Substitutions in a nanobody designed against a tail protein

Our target is a tail protein with this sequence: MEGEGIMAIEQIPLRAVPAQTVQVTLAGQPVTLYLRQLGGRQYLSASWAGQVLCDTVLMVNRSAILRVPYTGFIGDIAVNDTQGDEAPDYTGWGSRWQLLFNSEA

Our starting binder is a nanobody of 124 residues: EVQLVESGGRLVRTGGSLRLSCAASGFSISNYNFGWFRQAPGKEREVVAAISNSGGILWHADFVKGRFTISRDNAKNTVYLQMNSLKPEDTAVYYCAAKRPDGNFFDSRLYIYWGQGTQVTVSS

Computed backbone of the complex, before any changes:
């Protein structure tokens, strides 16, 4: 097992609320995340260094969300459902559903 | 024998800067997430910033956005808070605290080791 300081995957801190703006630094990259729930679905918008990484993307389980190789952004974000294979609901952030950052993605 | 000791708090003028240090002894910080909390007189303790055990994820509260920066140096077993553009409302006792890694940086009840605090006072 490699040391925890080299682990590629870490959980992005979220609150269990319908909408939130989270400003986090991911692998040295300051990112603004905007999550909101519409029609029972969670959507993500993300920006970095004045660039839009994604805009109102439907969050689904175990699929990389950003996929932005041309921006120079290192890593990607994905949802993990710890109890099944369902899309996230806001009440389950930080429990059933985790938002993961993979710095080696 | 586990201990966290904060230092660097003092009186500064509005607009000034401070760097707080949190030196850990009795354990390695490499396996812990850290948070800085503050408590002003008559107010509840609130999380200011947090950092994952690898340093790969940093979070800062909106009220310190762009002004404060959390960092860690695992080789020195120390966590820092750089505080810039200080305002009188930043006046508080600042605490560092450690917890096991997970996605909840916010709940103070999850932090298992706490320092005794360092006073920061910002004058107008």
């Amino acid at each position: 097992m490699e040391g925890e300081g080299i682990m590629a995957i870490e959980q992005i801190p979220l609150r269990a609320v319908p909408a939130q703006t989270v400003q986090v630094t991911l692998a040295g990259q300051p990112v603004t995340l905007y999550l909101r729930q519409l029609g029972g679905r969670q959507y993500l918008s993300a920006s970095w260094a004045g660039q839009v990484l994604c805009d109102t993307v439907l969050m689904v389980n175990r699929s990389a969300i950003l996929r932005v190789p041309y921006t120079g952004f290192i890593g990607d974000i994905a949802v993990n459902d710890t109890q099944g294979d369902e899309a996230p609901d806001y009440t389950g952030w930080g429990s059933r559903w985790q938002l993961l950052f993979n710095s080696e993605a | 024998e586990v201990q966290l000791v904060e230092s660097g708090g003092r009186l500064v003028r509005t607009g000034g800067s401070l760097r707080l240090s949190c030196a850990a002894s009795g354990f390695s910080i490499s396996n812990y997430n850290f948070g800085w909390f503050r408590q002003a007189p008559g107010k509840e303790r609130e999380v200011v910033a947090a950092i994952s055990n690898s340093g790969g994820i940093l979070w800062h509260a909106d009220f310190v956005k762009g002004r404060f920066t959390i960092s860690r140096d695992n080789a020195k077993n120390t966590v820092y808070l750089q505080m810039n553009s200080l305002k009188p409302e930043d006046t508080a006792v600042y605490y560092c605290a450690a917890k096991r890694p997970d996605g909840n940086f916010f709940d103070s009840r999850l932090y298992i080791y706490w320092g005794q605090g360092t006073q920061v006072t910002v004058s107008s």

The site spans the target's Glu10 to Arg15, a strand running into a loop, and a second strand from Gln23 to Leu26, followed by Ala27. The nanobody's CDR2 pairs its backbone with that second strand and reaches across to Glu10, while CDR3 lies along Gln11 and the Pro13 loop. Numbering is sequential along each chain and follows no antibody scheme.

Nothing here is measured: the structures are computed, and every verdict on binding is inferred from them. We compare each mutant with the incumbent, the best design so far.

We begin with S54K, in CDR2, which is predicted to be advantageous. Serine hydrogen-bonds to the target's Glu10. Lysine bonds to Glu10 through its backbone and lays its long side chain against both that residue and the target's Met7. The added contact, with a positive charge near an acid, plausibly explains the gain. This mutant becomes the incumbent.

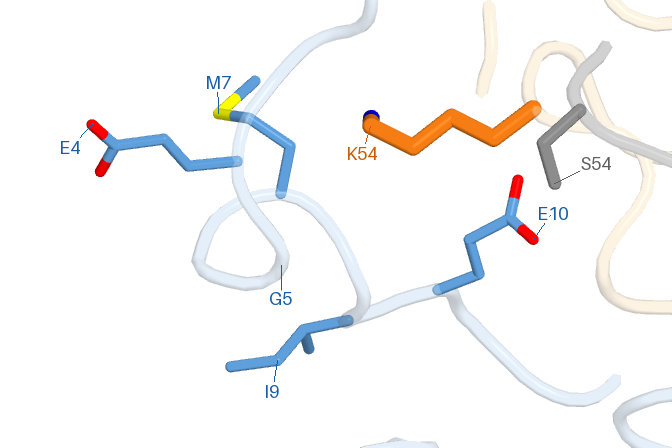
S54K near Met7 and Glu10, with the old side chain in gray, the new one in orange and target residues in blue. Dashes in these pictures mark polar contacts in a single prediction; only those that persist from model to model count as bonds in the text.

I57V, also in CDR2, is predicted to be helpful. Isoleucine sits among the target's Glu10, Gln11, Ile12 and Leu26. Valine, one carbon smaller, keeps those neighbors and adds the target's Phe101, so it may let the loop settle more snugly. In CDR3, the backbone gains a hydrogen bond from Pro101 to the target's Gln11 and loses one between Gly103 and the target's Leu14. We carry Val57 forward.

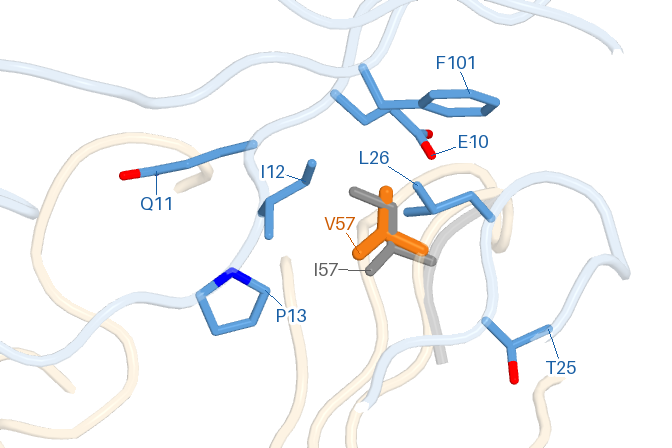
I57V among target residues including Ile12, Leu26 and Phe101.

W59R is predicted to destabilize the complex severely. This CDR2 tryptophan rests on the target's Pro13 and Val24, bridging both parts of the site. With arginine, the binder cannot be placed reliably. A flexible, charged side chain is probably a poor replacement for a broad ring on this nonpolar patch, and Trp59 stays.

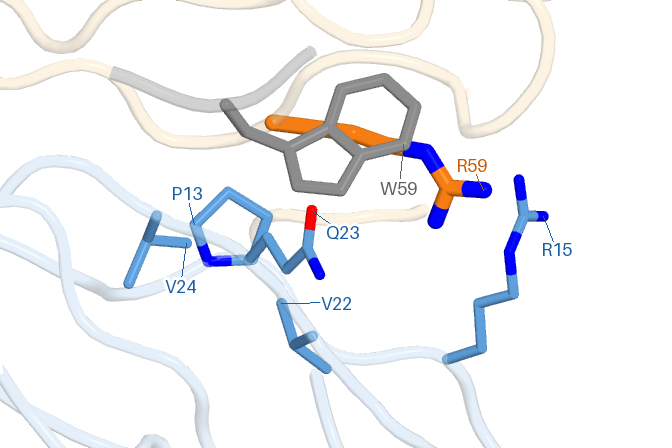
W59R laid onto the incumbent's pose, beside the target's Pro13, Arg15 and Val24.

In CDR3, F106Y is predicted to be harmful. Phenylalanine lies against the target's Pro13, Leu14 and Arg15. Tyrosine does too, and adds a hydrogen bond to the Pro13 backbone. However, Val57 loses the target's Ile12, and CDR3 loses backbone bonds to the target's Gln11 and Gly94. Accommodating the hydroxyl seems to cost more than its bond returns, so we keep phenylalanine.

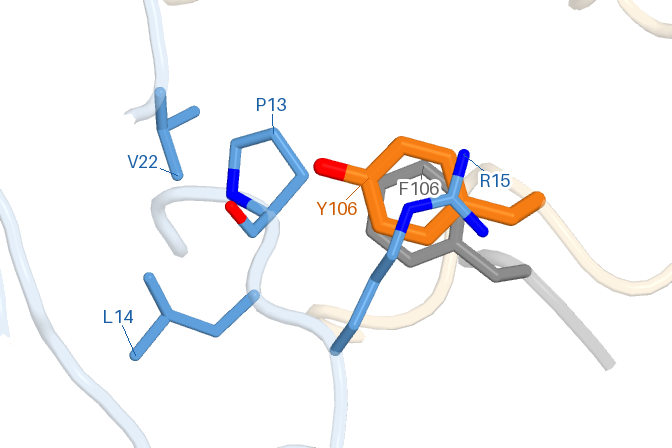
F106Y with the target's Pro13, Leu14 and Arg15.

The prediction for G55E, back in CDR2, is that it is very damaging. Glycine only grazes the target's Glu10, yet the mutant has no dependable binding pose. Glutamate may be repelled by that nearby acid, or the turn may need a backbone shape that glycine adopts more easily. Gly55 remains.

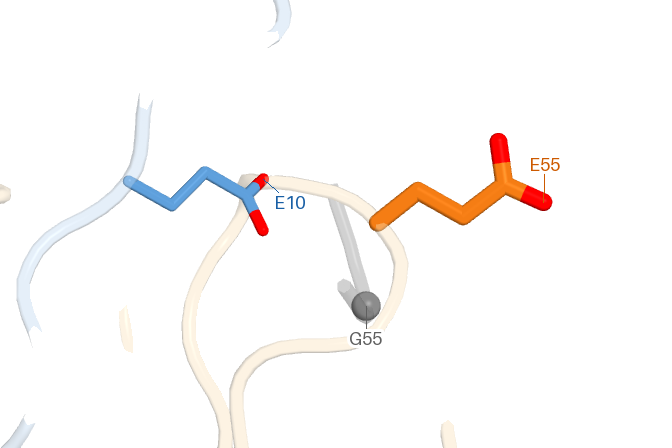
G55E superimposed on the incumbent's pose, near the target's Glu10.

V57N is predicted to be strongly destabilizing. Valine nestles against the target's Ile12, Leu26 and Phe101, whereas asparagine yields no convincing complex. The two are similar in size, which points to polarity: an amide is costly to bury without hydrogen-bond partners. We retain valine.

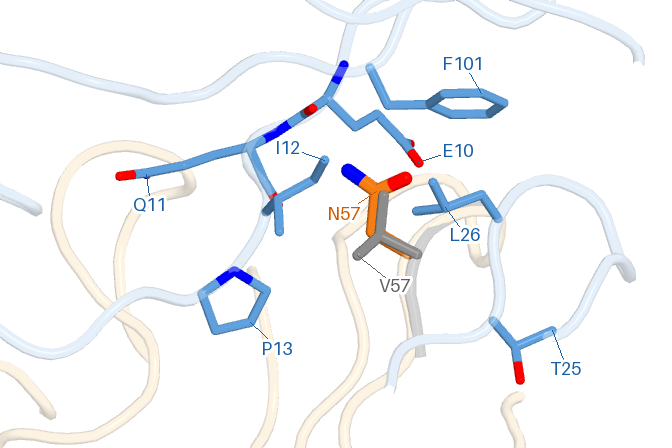
V57N overlaid on the incumbent's pose, with the target's Ile12, Leu26 and Phe101.

G103R, a CDR3 substitution, is predicted to be damaging. The glycine backbone hydrogen-bonds to the target's Gln11. Arginine gives up that bond and merely brushes the target's Gln11 and Gly94, so its long side chain apparently offers little in exchange. The incumbent stands.

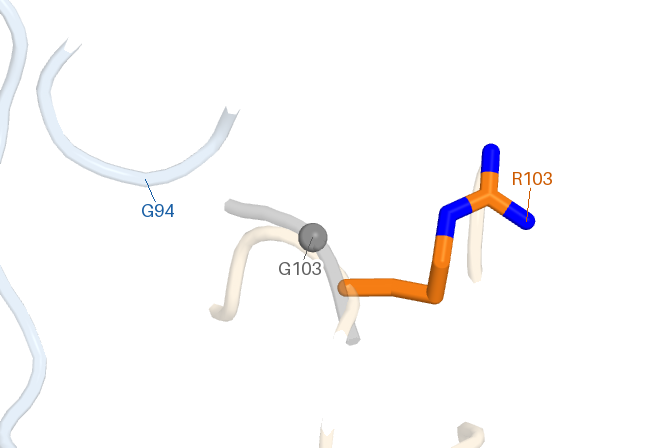
G103R beside the target's Gly94.

K54R is predicted to be tolerated, with no clear gain or loss. In the incumbent, lysine contacts the target's Met7 and Glu10 and hydrogen-bonds to the Met7 backbone. Arginine lacks that bond but keeps both contacts and adds the target's Ala8. Either long, positive side chain seems to serve, and we stay with lysine.

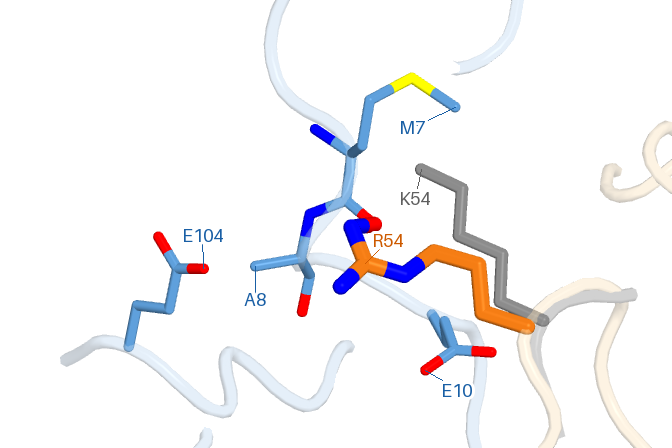
K54R with the target's Met7, Ala8 and Glu10.

With G56D, in CDR2, the predicted effect is harmful. Aspartate preserves glycine's backbone bonds to the target's Glu10 and Ala27 and adds a hydrogen bond to the target's Ser103. But it also brings a negative charge close to Glu10, while the binder loses contacts elsewhere with Ile12, Gln11 and Gly94 of the target. Repulsion likely outweighs the new bond, and Gly56 is kept.

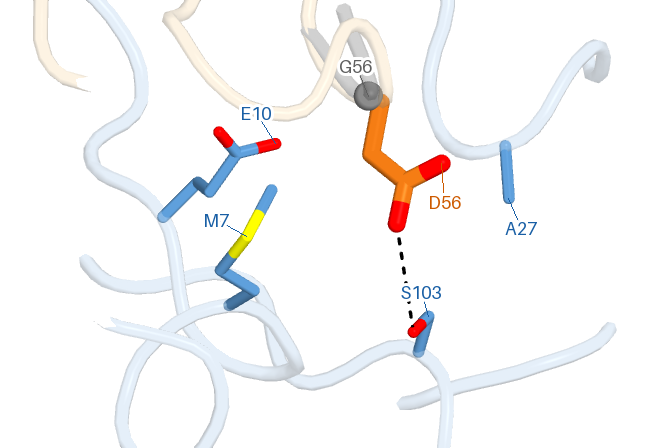
G56D among the target's Met7, Glu10, Ala27 and Ser103.

K99L, at the base of CDR3, is predicted to stabilize the complex. Neither lysine nor leucine touches the target consistently, and the binder's Asn104 actually loses its backbone bond with the target's Gly94. The contacts therefore don't explain the gain, though leucine might support the loop from within. Leu99 joins Lys54 and Val57 in the incumbent.

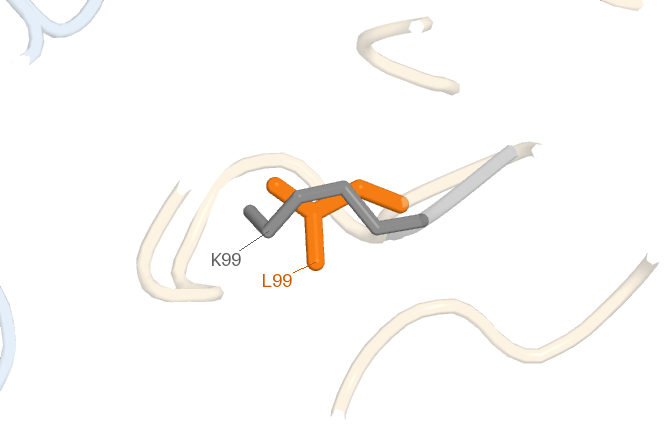
K99L, with no target residue close enough to be drawn.

F106L is predicted to be highly damaging. Leucine still meets the target's Pro13, Leu14 and Arg15, but the surrounding CDR3 contacts change. The binder's Pro101 and Phe105 let go of the target's Gln11, while its Asp102 and Asn104 form new hydrogen bonds. Since tyrosine's penalty is milder, the flat aromatic ring probably matters here. Phe106 stays.

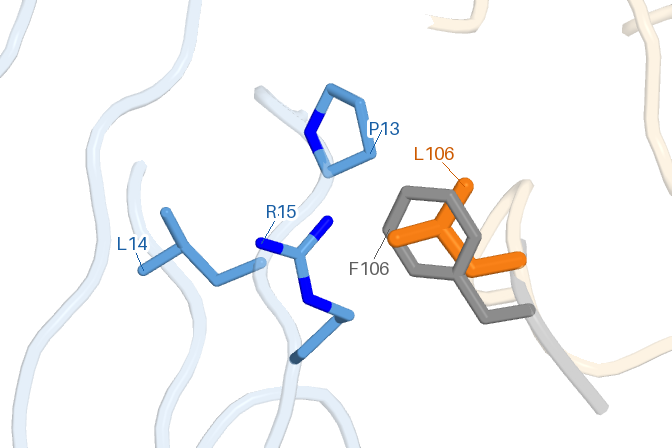
F106L against the target's Pro13, Leu14 and Arg15.

For V57G, we get a prediction of severe harm. Removing the side chain takes away the group that fits between the target's Ile12, Leu26 and Phe101, and no trustworthy pose emerges. Glycine presumably leaves a hollow and loosens the backbone as well, so valine keeps its place.

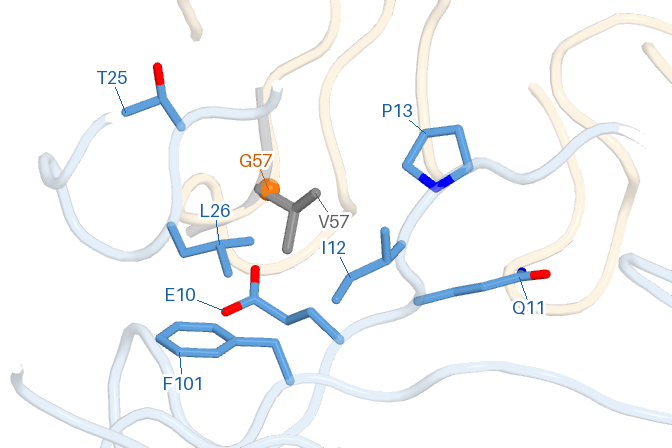
V57G placed on the incumbent's pose, with the target's Ile12, Leu26 and Phe101.

Next door, L58T is predicted to be harmless, ranking about level with the incumbent. Threonine loses leucine's side-chain contact with the target's Thr25 but preserves the bond between their backbones. Elsewhere, CDR3 gains bonds to the target's Trp93, Gly94 and Gln98, while contacts with its Pro13 and Gln11 are lost. The backbone pairing may be what matters most at this position. We continue with leucine.

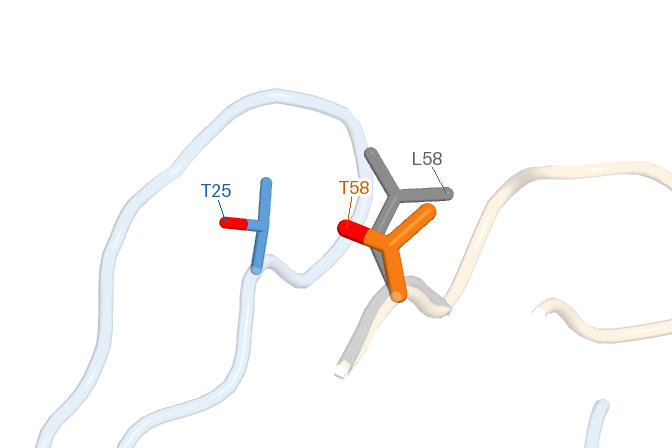
L58T next to the target's Thr25.

W59N is predicted to be very harmful. Asparagine is much smaller than the ring that covers the target's Pro13 and Val24, and the binder's placement becomes uncertain. With a neutral replacement faring as badly as arginine, the likely common cause is the loss of tryptophan's large nonpolar face. The incumbent is unchanged.

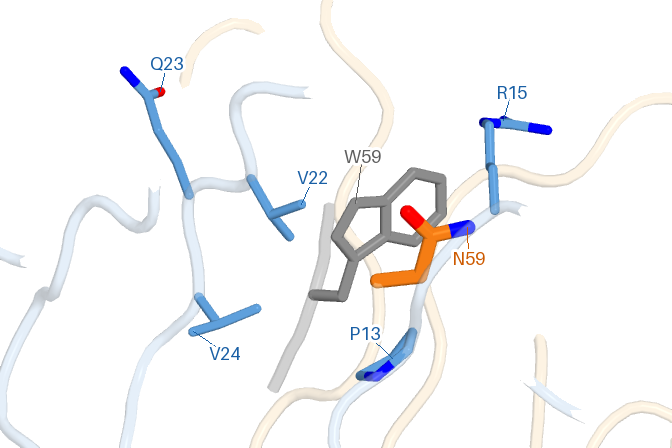
W59N laid over the incumbent's pose, near the target's Pro13 and Val24.

N53T, in CDR2, is predicted to be neutral. Asparagine and threonine both make only glancing contact with the target's Glu10, so there seems little to gain or lose by exchanging these small polar residues. We leave Asn53 in place.

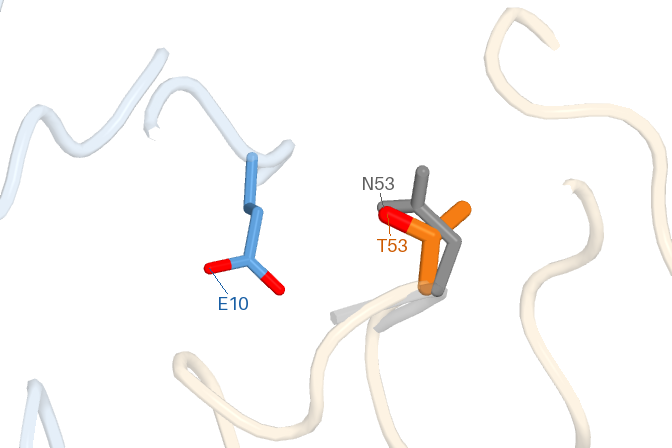
N53T near the target's Glu10.

G103L is predicted to destabilize the complex greatly. Leucine loses glycine's backbone bond to the target's Gln11 and finds no lasting contact of its own. The binder shifts, and even CDR2 loses side-chain contacts with the target's Ile12 and Thr25. Taken with the arginine mutant, this suggests that CDR3 needs glycine's small size or flexibility here, and we keep it.

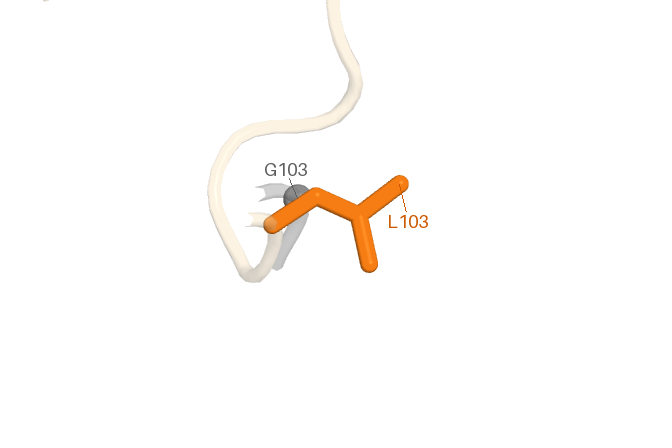
G103L, with the incumbent laid onto the mutant's pose and no target residue near enough to draw.

The best design of the series is S54K/I57V/K99L. It is predicted to form a far more favorable complex than the start, and its interface is modelled with confidence.

Here is its sequence: EVQLVESGGRLVRTGGSLRLSCAASGFSISNYNFGWFRQAPGKEREVVAAISNKGGVLWHADFVKGRFTISRDNAKNTVYLQMNSLKPEDTAVYYCAALRPDGNFFDSRLYIYWGQGTQVTVSS

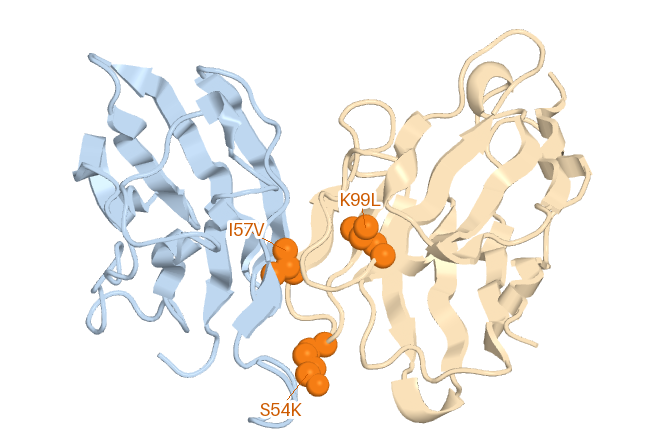
The whole final complex, with the target in pale blue, the binder in pale orange and the S54K/I57V/K99L side chains as orange spheres.

So what does this target want from a binder? The predictions favor a nonpolar center built on binder positions 57, 59 and 106. Position 57 does best with a compact branched side chain, valine ahead of isoleucine, and poorly with asparagine or glycine. Position 59 favors tryptophan over polar or charged replacements. At 106, phenylalanine is preferred to tyrosine and strongly preferred to leucine.

Around the target's Glu10, the predictions favor lysine or arginine at binder position 54 and glycines at 55 and 56, where acids are best avoided. They also favor glycine at 103 over bulky side chains, and leucine over lysine at 99, away from direct contact. Positions 53 and 58 leave some freedom: both accept threonine, with the backbone at 58 still paired to the target's Thr25.